# Mutational analysis of a minibinder to 4a-hydroxytetrahydrobiopterin dehydratase

The starting design was an 81-residue minibinder modelled against 4a-hydroxytetrahydrobiopterin dehydratase from Methanomicrobiales. All structures and effects described here were computed by structure prediction, and none was measured.

Target sequence: MELASMTCTPNIEGISPLTRKEVFDLRHEVAGWSLADGRLTRRFALKSFQECLDFIGEIAGLAAQQGHFPDIAITEQRYVEIAWYSYACGGLTLNDFIMAAKINSRAFTRSGMQI

Starting binder: MSRGRPLTPEEREELIAAMVEALKDYLRAQAASNAAAGLDPGRRLTRSPEDVNRPSSSPAARRLQRIARRLMRDLRRARRS

Folding the sequences together gives this model.
Amino acid sequence: MELASMTCTPNIEGISPLTRKEVFDLRHEVAGWSLADGRLTRRFALKSFQECLDFIGEIAGLAAQQGHFPDIAITEQRYVEIAWYSYACGGLTLNDFIMAAKINSRAFTRSGMQI
Amino acid sequence: MSRGRPLTPEEREELIAAMVEALKDYLRAQAASNAAAGLDPGRRLTRSPEDVNRPSSSPAARRLQRIARRLMRDLRRARRS
């Protein structure tokens, strides 16, 4: 299954979150992302605060197209932390993994350093 | 009777661009506010648009929320066909 080519499902209120087994199995589809505190997370090292904003802008545009938004933090003015979580259902859903896969596939390979 | 019409593809792109700029403005303002207070910028500068609808949100946060809610409403209507 190619997660990056899928479309997020809107209106996920009342949908059960993925089970622990499903989450464990799906994490292999999204290299570079970690599971922490029930969230699917990744930290990106950028060159400057402006580069952090530009990177976040690209992610936000994708999120708006798909209707699913992450939690975002900038730390030390050069690291962007992205955390996927589906607040409407209180857990991880396929949408979280779809978005992580899309980020992996959309030519971020040269824009910043991964940690 | 006050239902919004579907966005054209061009209108949707413009609204997405506006949302991205509103998000950047929000993040700049948050970082400046933390620096002025002598605080670390913090672990999280923003949450999902649904999480920023608290009454005490800044003008930048409210603008971001408004745009995001419009986009989500349009996406839901498009998916109900």

The binder's first helix lay along a target helix, with I16, M19, V20, L23, L27, R28 and A31 covering a stretch from target F49 to Q65. Binder K24 formed a salt bridge with target D54. A short binder strand paired with a target strand through a backbone hydrogen bond between binder T46 and target I72. P49 in the binder's second helix met target F69, while M72 and R79 in its third helix reached target G67 and P10, respectively.

Each step mutated the incumbent, the best design up to that point. Mutated residues always belong to the binder.

## 1. L27->Y and R79->K

L27, in the first helix, rested against target L53 and I56. R79 touched target P10 and hydrogen-bonded to the backbone of target C8. The pair was predicted to be a large regression from the incumbent and was discarded. The variant could not be placed reliably. Tyrosine may have been too bulky for the leucine site, although the lysine could also have contributed.

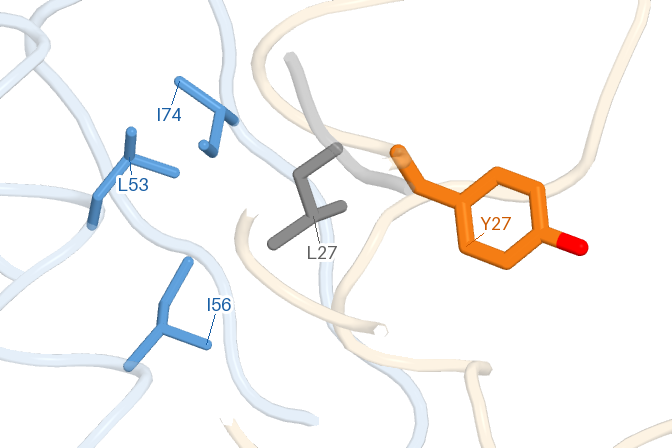
L27->Y laid onto the earlier pose, with the old side chain gray, the new one orange and target L53, I56 and I74 blue. Only one of the repeated predictions is pictured each time, with dashes for its possible hydrogen bonds; the text follows the consensus of the predictions, so the two can differ.

## 2. M72->Q

M72, in the third helix, lay against target G67. For the glutamine variant, predicted binding deteriorated sharply, and the incumbent stood. Q72 made no persistent contact, and the binder shifted, losing the T46 backbone bond and the contact of P49 with target F69. A polar amide probably substituted poorly for methionine's nonpolar side chain here.

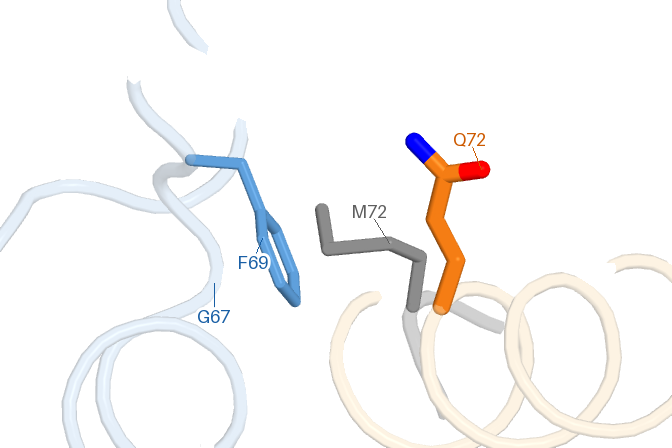
M72->Q near target G67 and F69.

## 3. M19->F and R79->A

M19, in the first helix, contacted target A60 and F69, and R79 engaged target C8 and P10. For predicted binding, the pair was beneficial, and both mutations were carried forward.

F19 kept the methionine's partners, while A79 retained target P10 and made a backbone hydrogen bond to target N11. Binder L71 and L75 gained contacts with target A64 and F69, respectively, although the T46 bond and the M72 contact with target G67 disappeared. A rigid ring may suit the nonpolar surface beside target F69, but neither mutation was tested alone.

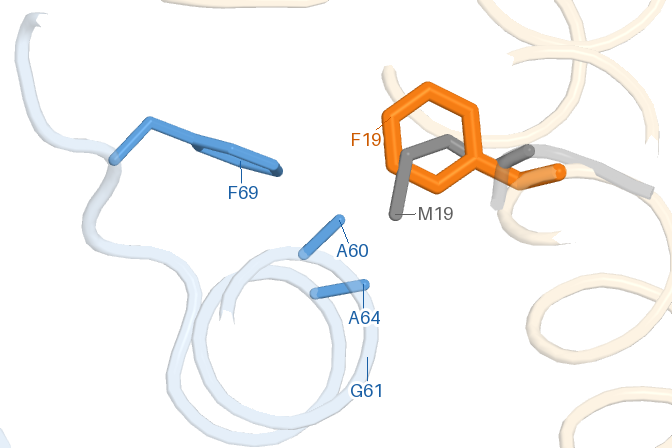
M19->F with target A60, G61, A64 and F69.

## 4. L71->R

L71, in the third helix, rested on target A64. Arginine was a large predicted regression and was not kept. No dependable pose emerged. A long, charged side chain was probably ill suited to this small nonpolar patch.

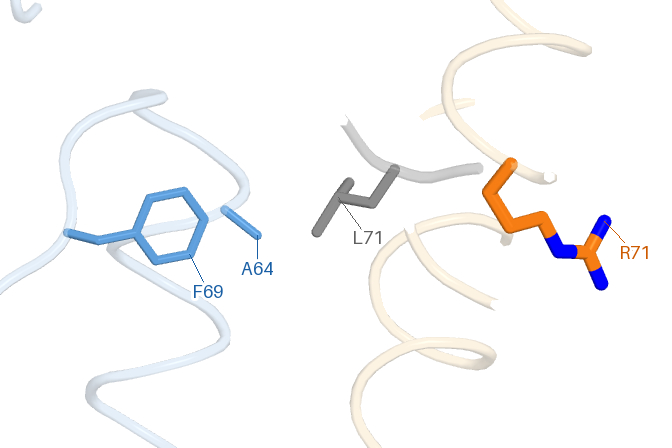
L71->R laid onto the earlier pose, beside target A64 and F69.

## 5. R12->G, R28->E and R80->K

In the first helix, R12 grazed target A64 and Q65, and R28 leaned on target L53. R80, in the third helix, brushed target N11. Predicted binding of the triple variant deteriorated greatly, leaving the incumbent in place. Its position on the target was uncertain. Glycine may have loosened the helix, or glutamate may have been repelled by target D54, but the effects could not be separated.

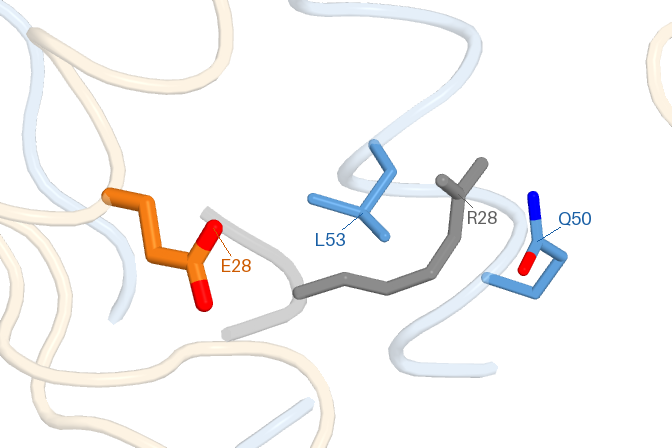
R28->E laid onto the earlier pose, with target Q50 and L53.

## 6. F19->L and L45->R

F19 contacted target A60 and F69. L45, in the strand, lay against target I72 and shared a backbone hydrogen bond with it. The combination was very harmful to predicted binding and was rejected. Without a reliable pose, either the smaller side chain at 19 or the charge beside a target isoleucine remained a plausible cause.

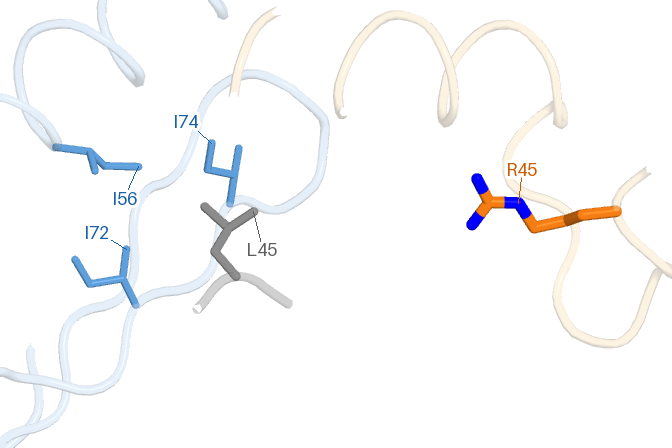
L45->R laid onto the earlier pose, with target I56, I72 and I74.

## 7. K24->F and S48->M

K24, in the first helix, formed the salt bridge with target D54, whereas S48, in a loop, had no consistent partner. The variant was a large predicted regression from the incumbent and was dropped. It found no well-defined placement. Phenylalanine cannot pair with a carboxylate, which offered a likely explanation without excluding an effect of the methionine.

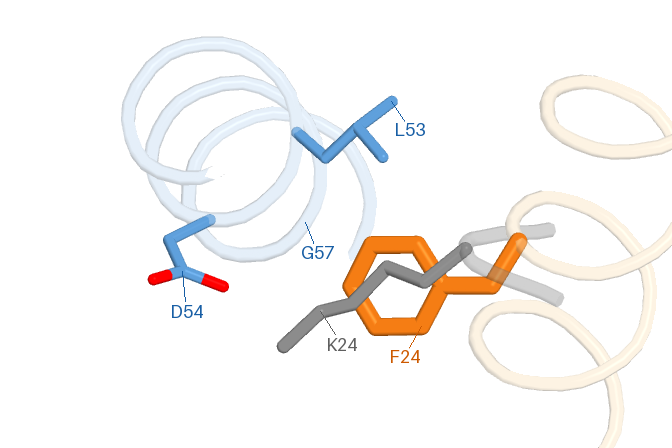
K24->F with target L53, D54 and G57.

## 8. I16->M and A79->L

I16, in the first helix, contacted target A64 and Q65, and A79 engaged target P10 and N11. Predicted binding deteriorated sharply, so neither mutation was retained. The model could not position the variant with confidence. Both replacements were nonpolar, and the earlier contacts did not explain the loss.

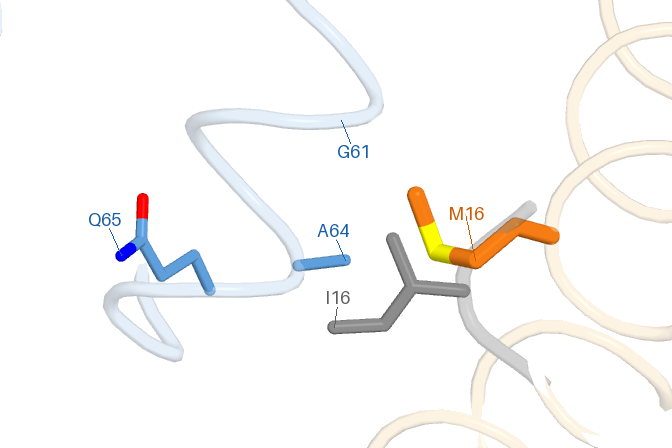
I16->M with target G61, A64 and Q65.

## 9. S48->T

S48, in the loop after the strand, had no persistent target contact. Threonine was essentially inconsequential for predicted binding, and the incumbent was kept. T48 skimmed target F69 and D71, while binder L45 lost its packing against target I72. The added methyl group apparently found little to bury.

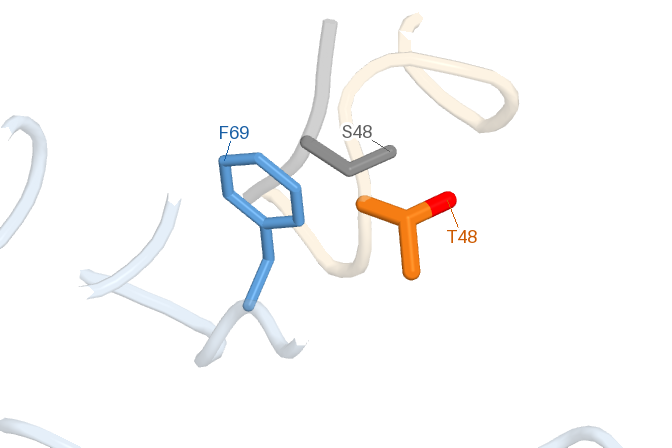
S48->T beside target F69.

## 10. A31->E and L71->Y

A31, in the first helix, touched target F49, and L71 met target A64. The pair was a large predicted regression and was set aside. No trustworthy pose was obtained. Glutamate may have been unfavorable against the aromatic ring, or tyrosine too large at 71, where arginine had also fared poorly.

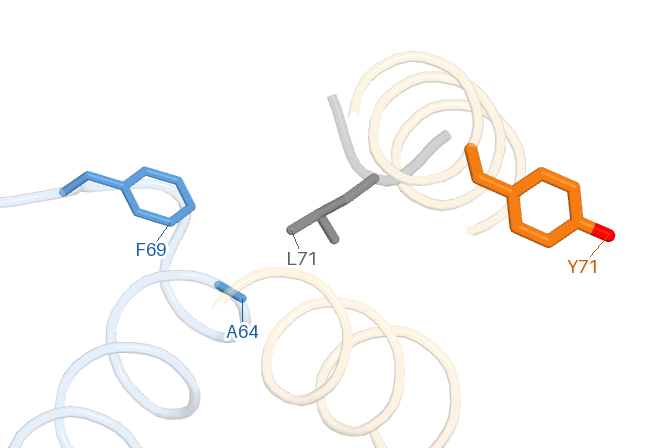
L71->Y laid onto the earlier pose, near target A64 and F69.

## 11. A31->L, E50->L and A68->M

A31 touched target F49, while E50 in the second helix and A68 in the third had no regular partners. Predicted binding improved, and this triple variant became the incumbent.

L31 contacted target F49 and Q77, L50 reached target Y87, and M68 met target F69. The binder's loop also engaged, with backbone hydrogen bonds from P41 to target Q77 and from G42 to target E76, and with R44 against target T75. Binder L45 lost its packing with target I72, R47 its contact with target Y87, and A79 its bond to target N11. Each new side chain brought nonpolar surface to a target aromatic ring, which plausibly helped, although their separate contributions were unknown.

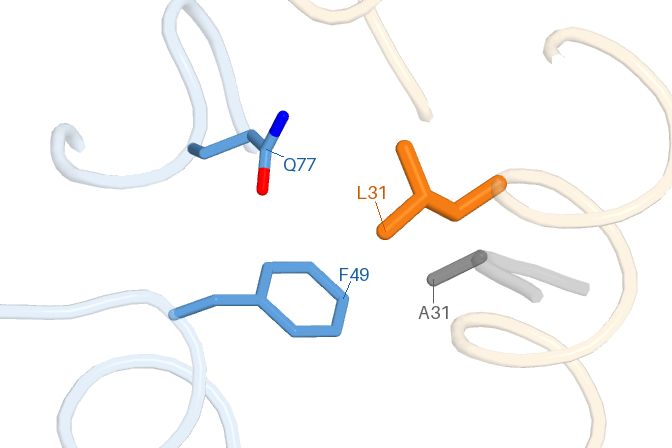
A31->L with target F49 and Q77.

## 12. R28->M and G42->H

R28 leaned on target L53, and G42, in the loop, shared a backbone hydrogen bond with target E76. The pair was very harmful to predicted binding and was discarded.

M28 contacted target F49 instead. H42 touched target T75, E76 and Q77 and hydrogen-bonded to the last, but the glycine's backbone bond was gone. Binder I16 gained target G61, whereas L23 lost target I56 and K24 lost both target L53 and the salt bridge. The new contacts appeared to come at the cost of the first helix's seating.

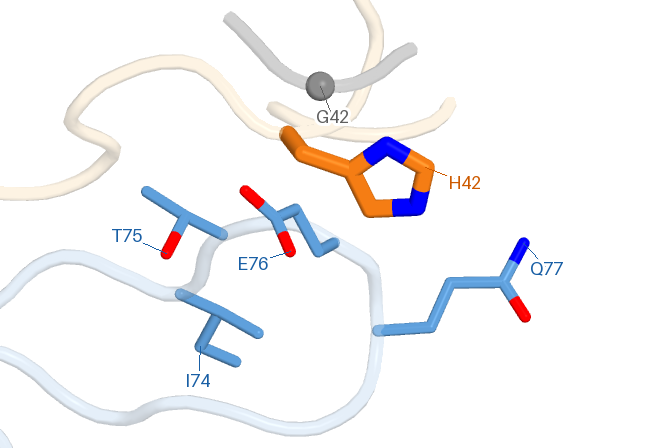
G42->H with target I74, T75, E76 and Q77, the old binder laid onto the new pose.

## 13. L31->K, G42->A and R44->T

L31 contacted target F49 and Q77, and G42 bonded to target E76. R44, also in the loop, lay over target A73 and T75 and formed a salt bridge with target E81. The variant was a predicted regression, and the incumbent stood.

K31 retained only target F49, and A42 touched target E76 without the backbone bond. T44 gave up the salt bridge and took over the backbone bond to target I74 from binder L45. P41 lost its hydrogen bond, and binder R47 came close to the like-charged target R39. Disturbed loop and strand pairing probably contributed, although no single mutation could be blamed.

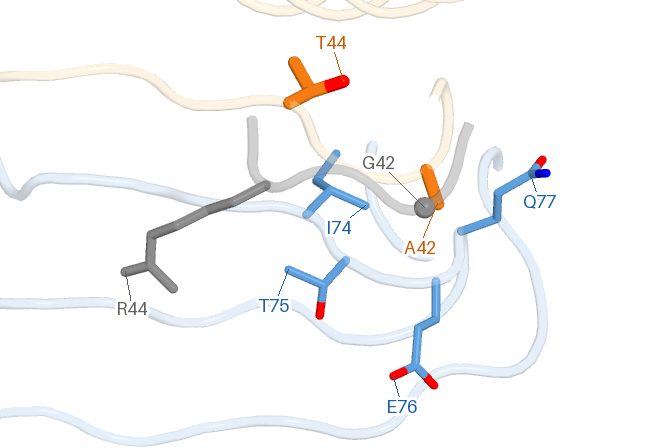
R44->T and G42->A with target I74, T75, E76 and Q77, the old binder laid onto the new pose.

## 14. R47->Y

R47, in the strand, shared a backbone hydrogen bond with target I72. For the tyrosine variant, predicted binding improved, and the mutation was carried forward. Y47 preserved that bond and added packing against the same isoleucine, although binder L75 lost target F69. The ring probably helped by covering nonpolar surface without disturbing the strand pairing.

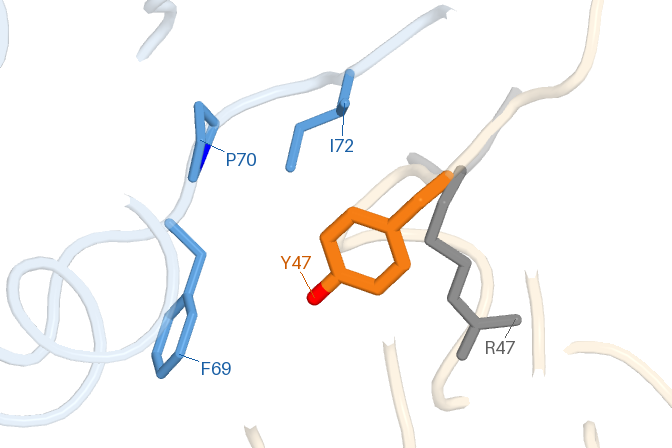
R47->Y with target F69, P70 and I72.

## 15. L50->I and L75->M

L50 contacted target Y87, and L75, in the third helix, lay against target G67. The pair had little effect on predicted binding and was not adopted. Both replacements kept the same partners, suggesting that these sites accepted more than one nonpolar shape.

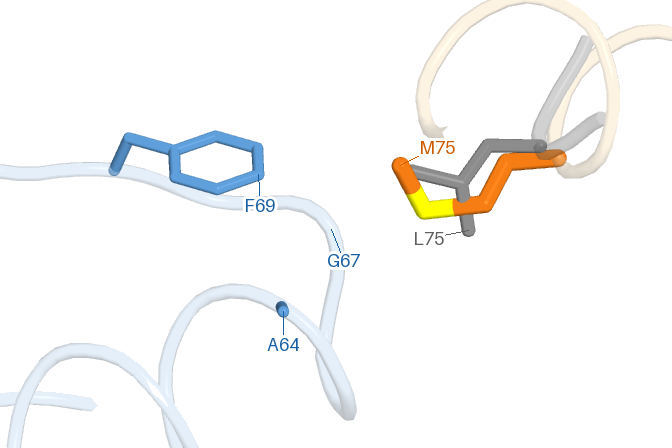
L75->M with target A64, G67 and F69.

## 16. L23->V, L75->I and A79->R

L23, in the first helix, contacted target I56, while L75 met target G67 and A79 touched target P10. The prediction showed essentially no change from the incumbent, which was retained. V23 only grazed target I56 and A60, I75 added target F69, and R79 kept target P10. Binder P49 lost target P70. Small gains and losses may have cancelled, and alanine was evidently not essential at 79.

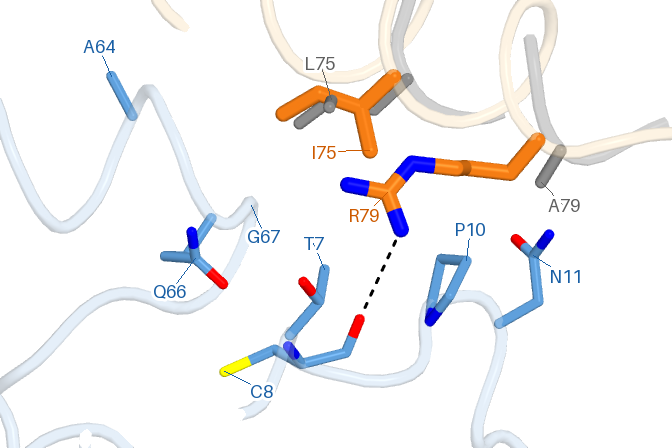
L75->I and A79->R with target residues including P10, N11, A64 and G67.

## 17. L27->W and P49->E

L27 rested on target L53 and I56. P49, in the second helix, nestled among target F69, P70, D71 and Y87. Predicted binding deteriorated greatly, and the variant was rejected.

W27 kept the leucine's partners and extended to target I72, A73 and I74, while E49 barely reached target D71 and Y87. Binder M72 and R76 gained contacts, but L45, L71 and L75 lost their packing against target I74, A64 and G67, respectively. Tryptophan may have crowded the interface, or glutamate may have sacrificed the proline's fit while placing a negative charge near target D71.

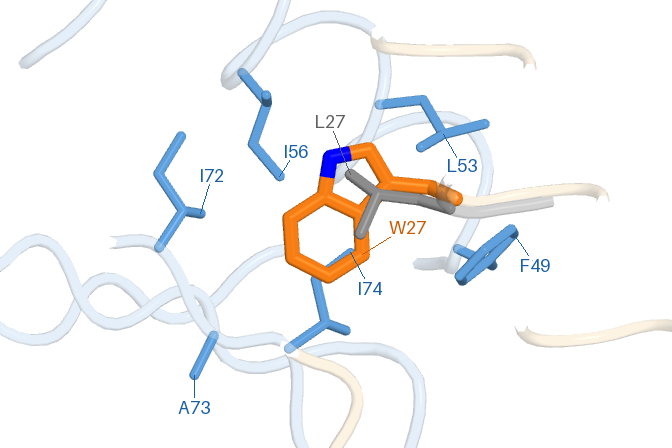
L27->W with target F49, L53, I56, I72, A73 and I74.

## 18. I16->R, T46->V and M68->Q

I16 contacted target G61, A64 and Q65, T46 in the strand brushed target I72 and A73, and M68 met target F69. Together the mutations were about neutral for predicted binding, and the incumbent stayed. R16 kept target A64 and Q65, V46 and Q68 retained their predecessors' partners, and binder F19 lost target A64. The hydrocarbon portions of arginine and glutamine may have supplied adequate packing.

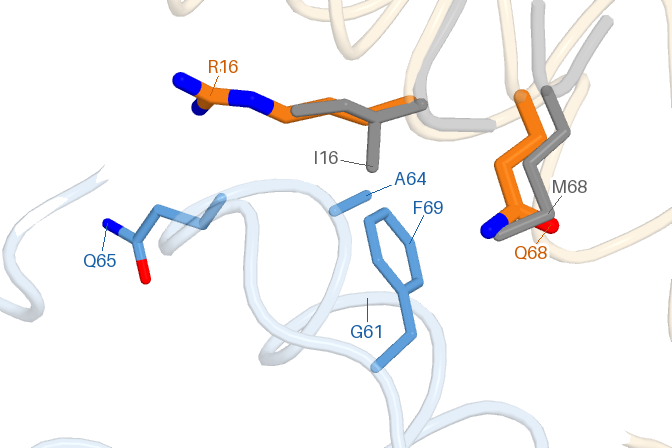
I16->R and M68->Q with target G61, A64, Q65 and F69.

## Final design and target preferences

The best design was that of step 14, carrying M19->F, A31->L, R47->Y, E50->L, A68->M and R79->A. Its interface was modelled with confidence, and its predicted binding was far better than that of the starting design.

Final binder: MSRGRPLTPEEREELIAAFVEALKDYLRAQLASNAAAGLDPGRRLTYSPLDVNRPSSSPAARRLQRIMRRLMRDLRRAARS

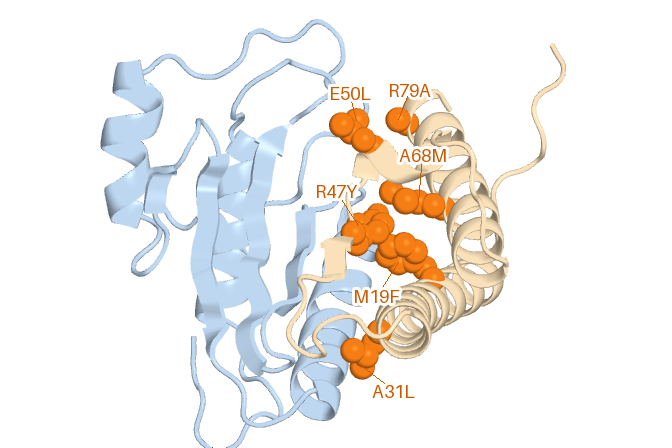
The final complex, with the target pale blue, the binder pale orange and side chains that differ from the start shown as orange spheres.

The predictions favored a largely nonpolar first helix along the target helix, with F19 near target A60 and F69, L27 against target L53 and I56, L31 on target F49, and K24 paired with target D54. Along the target strand, they favored backbone pairing through binder G42, L45 and Y47, supported by the salt bridge from R44 to target E81. Around target A64, F69 and Y87, they favored binder P49 and nonpolar side chains at 50, 71, 72 and 75. Binder positions 16, 23, 46, 48, 68 and 79 tolerated at least some substitution.

The firmest evidence, from single mutations, favored tyrosine over arginine at binder position 47 and argued against arginine at 71 and glutamine at 72. Less directly, because other mutations accompanied them, the predictions discouraged large aromatics at 27, charges at 31, 45 and 49, replacement of G42 or R28, and loss of either salt bridge.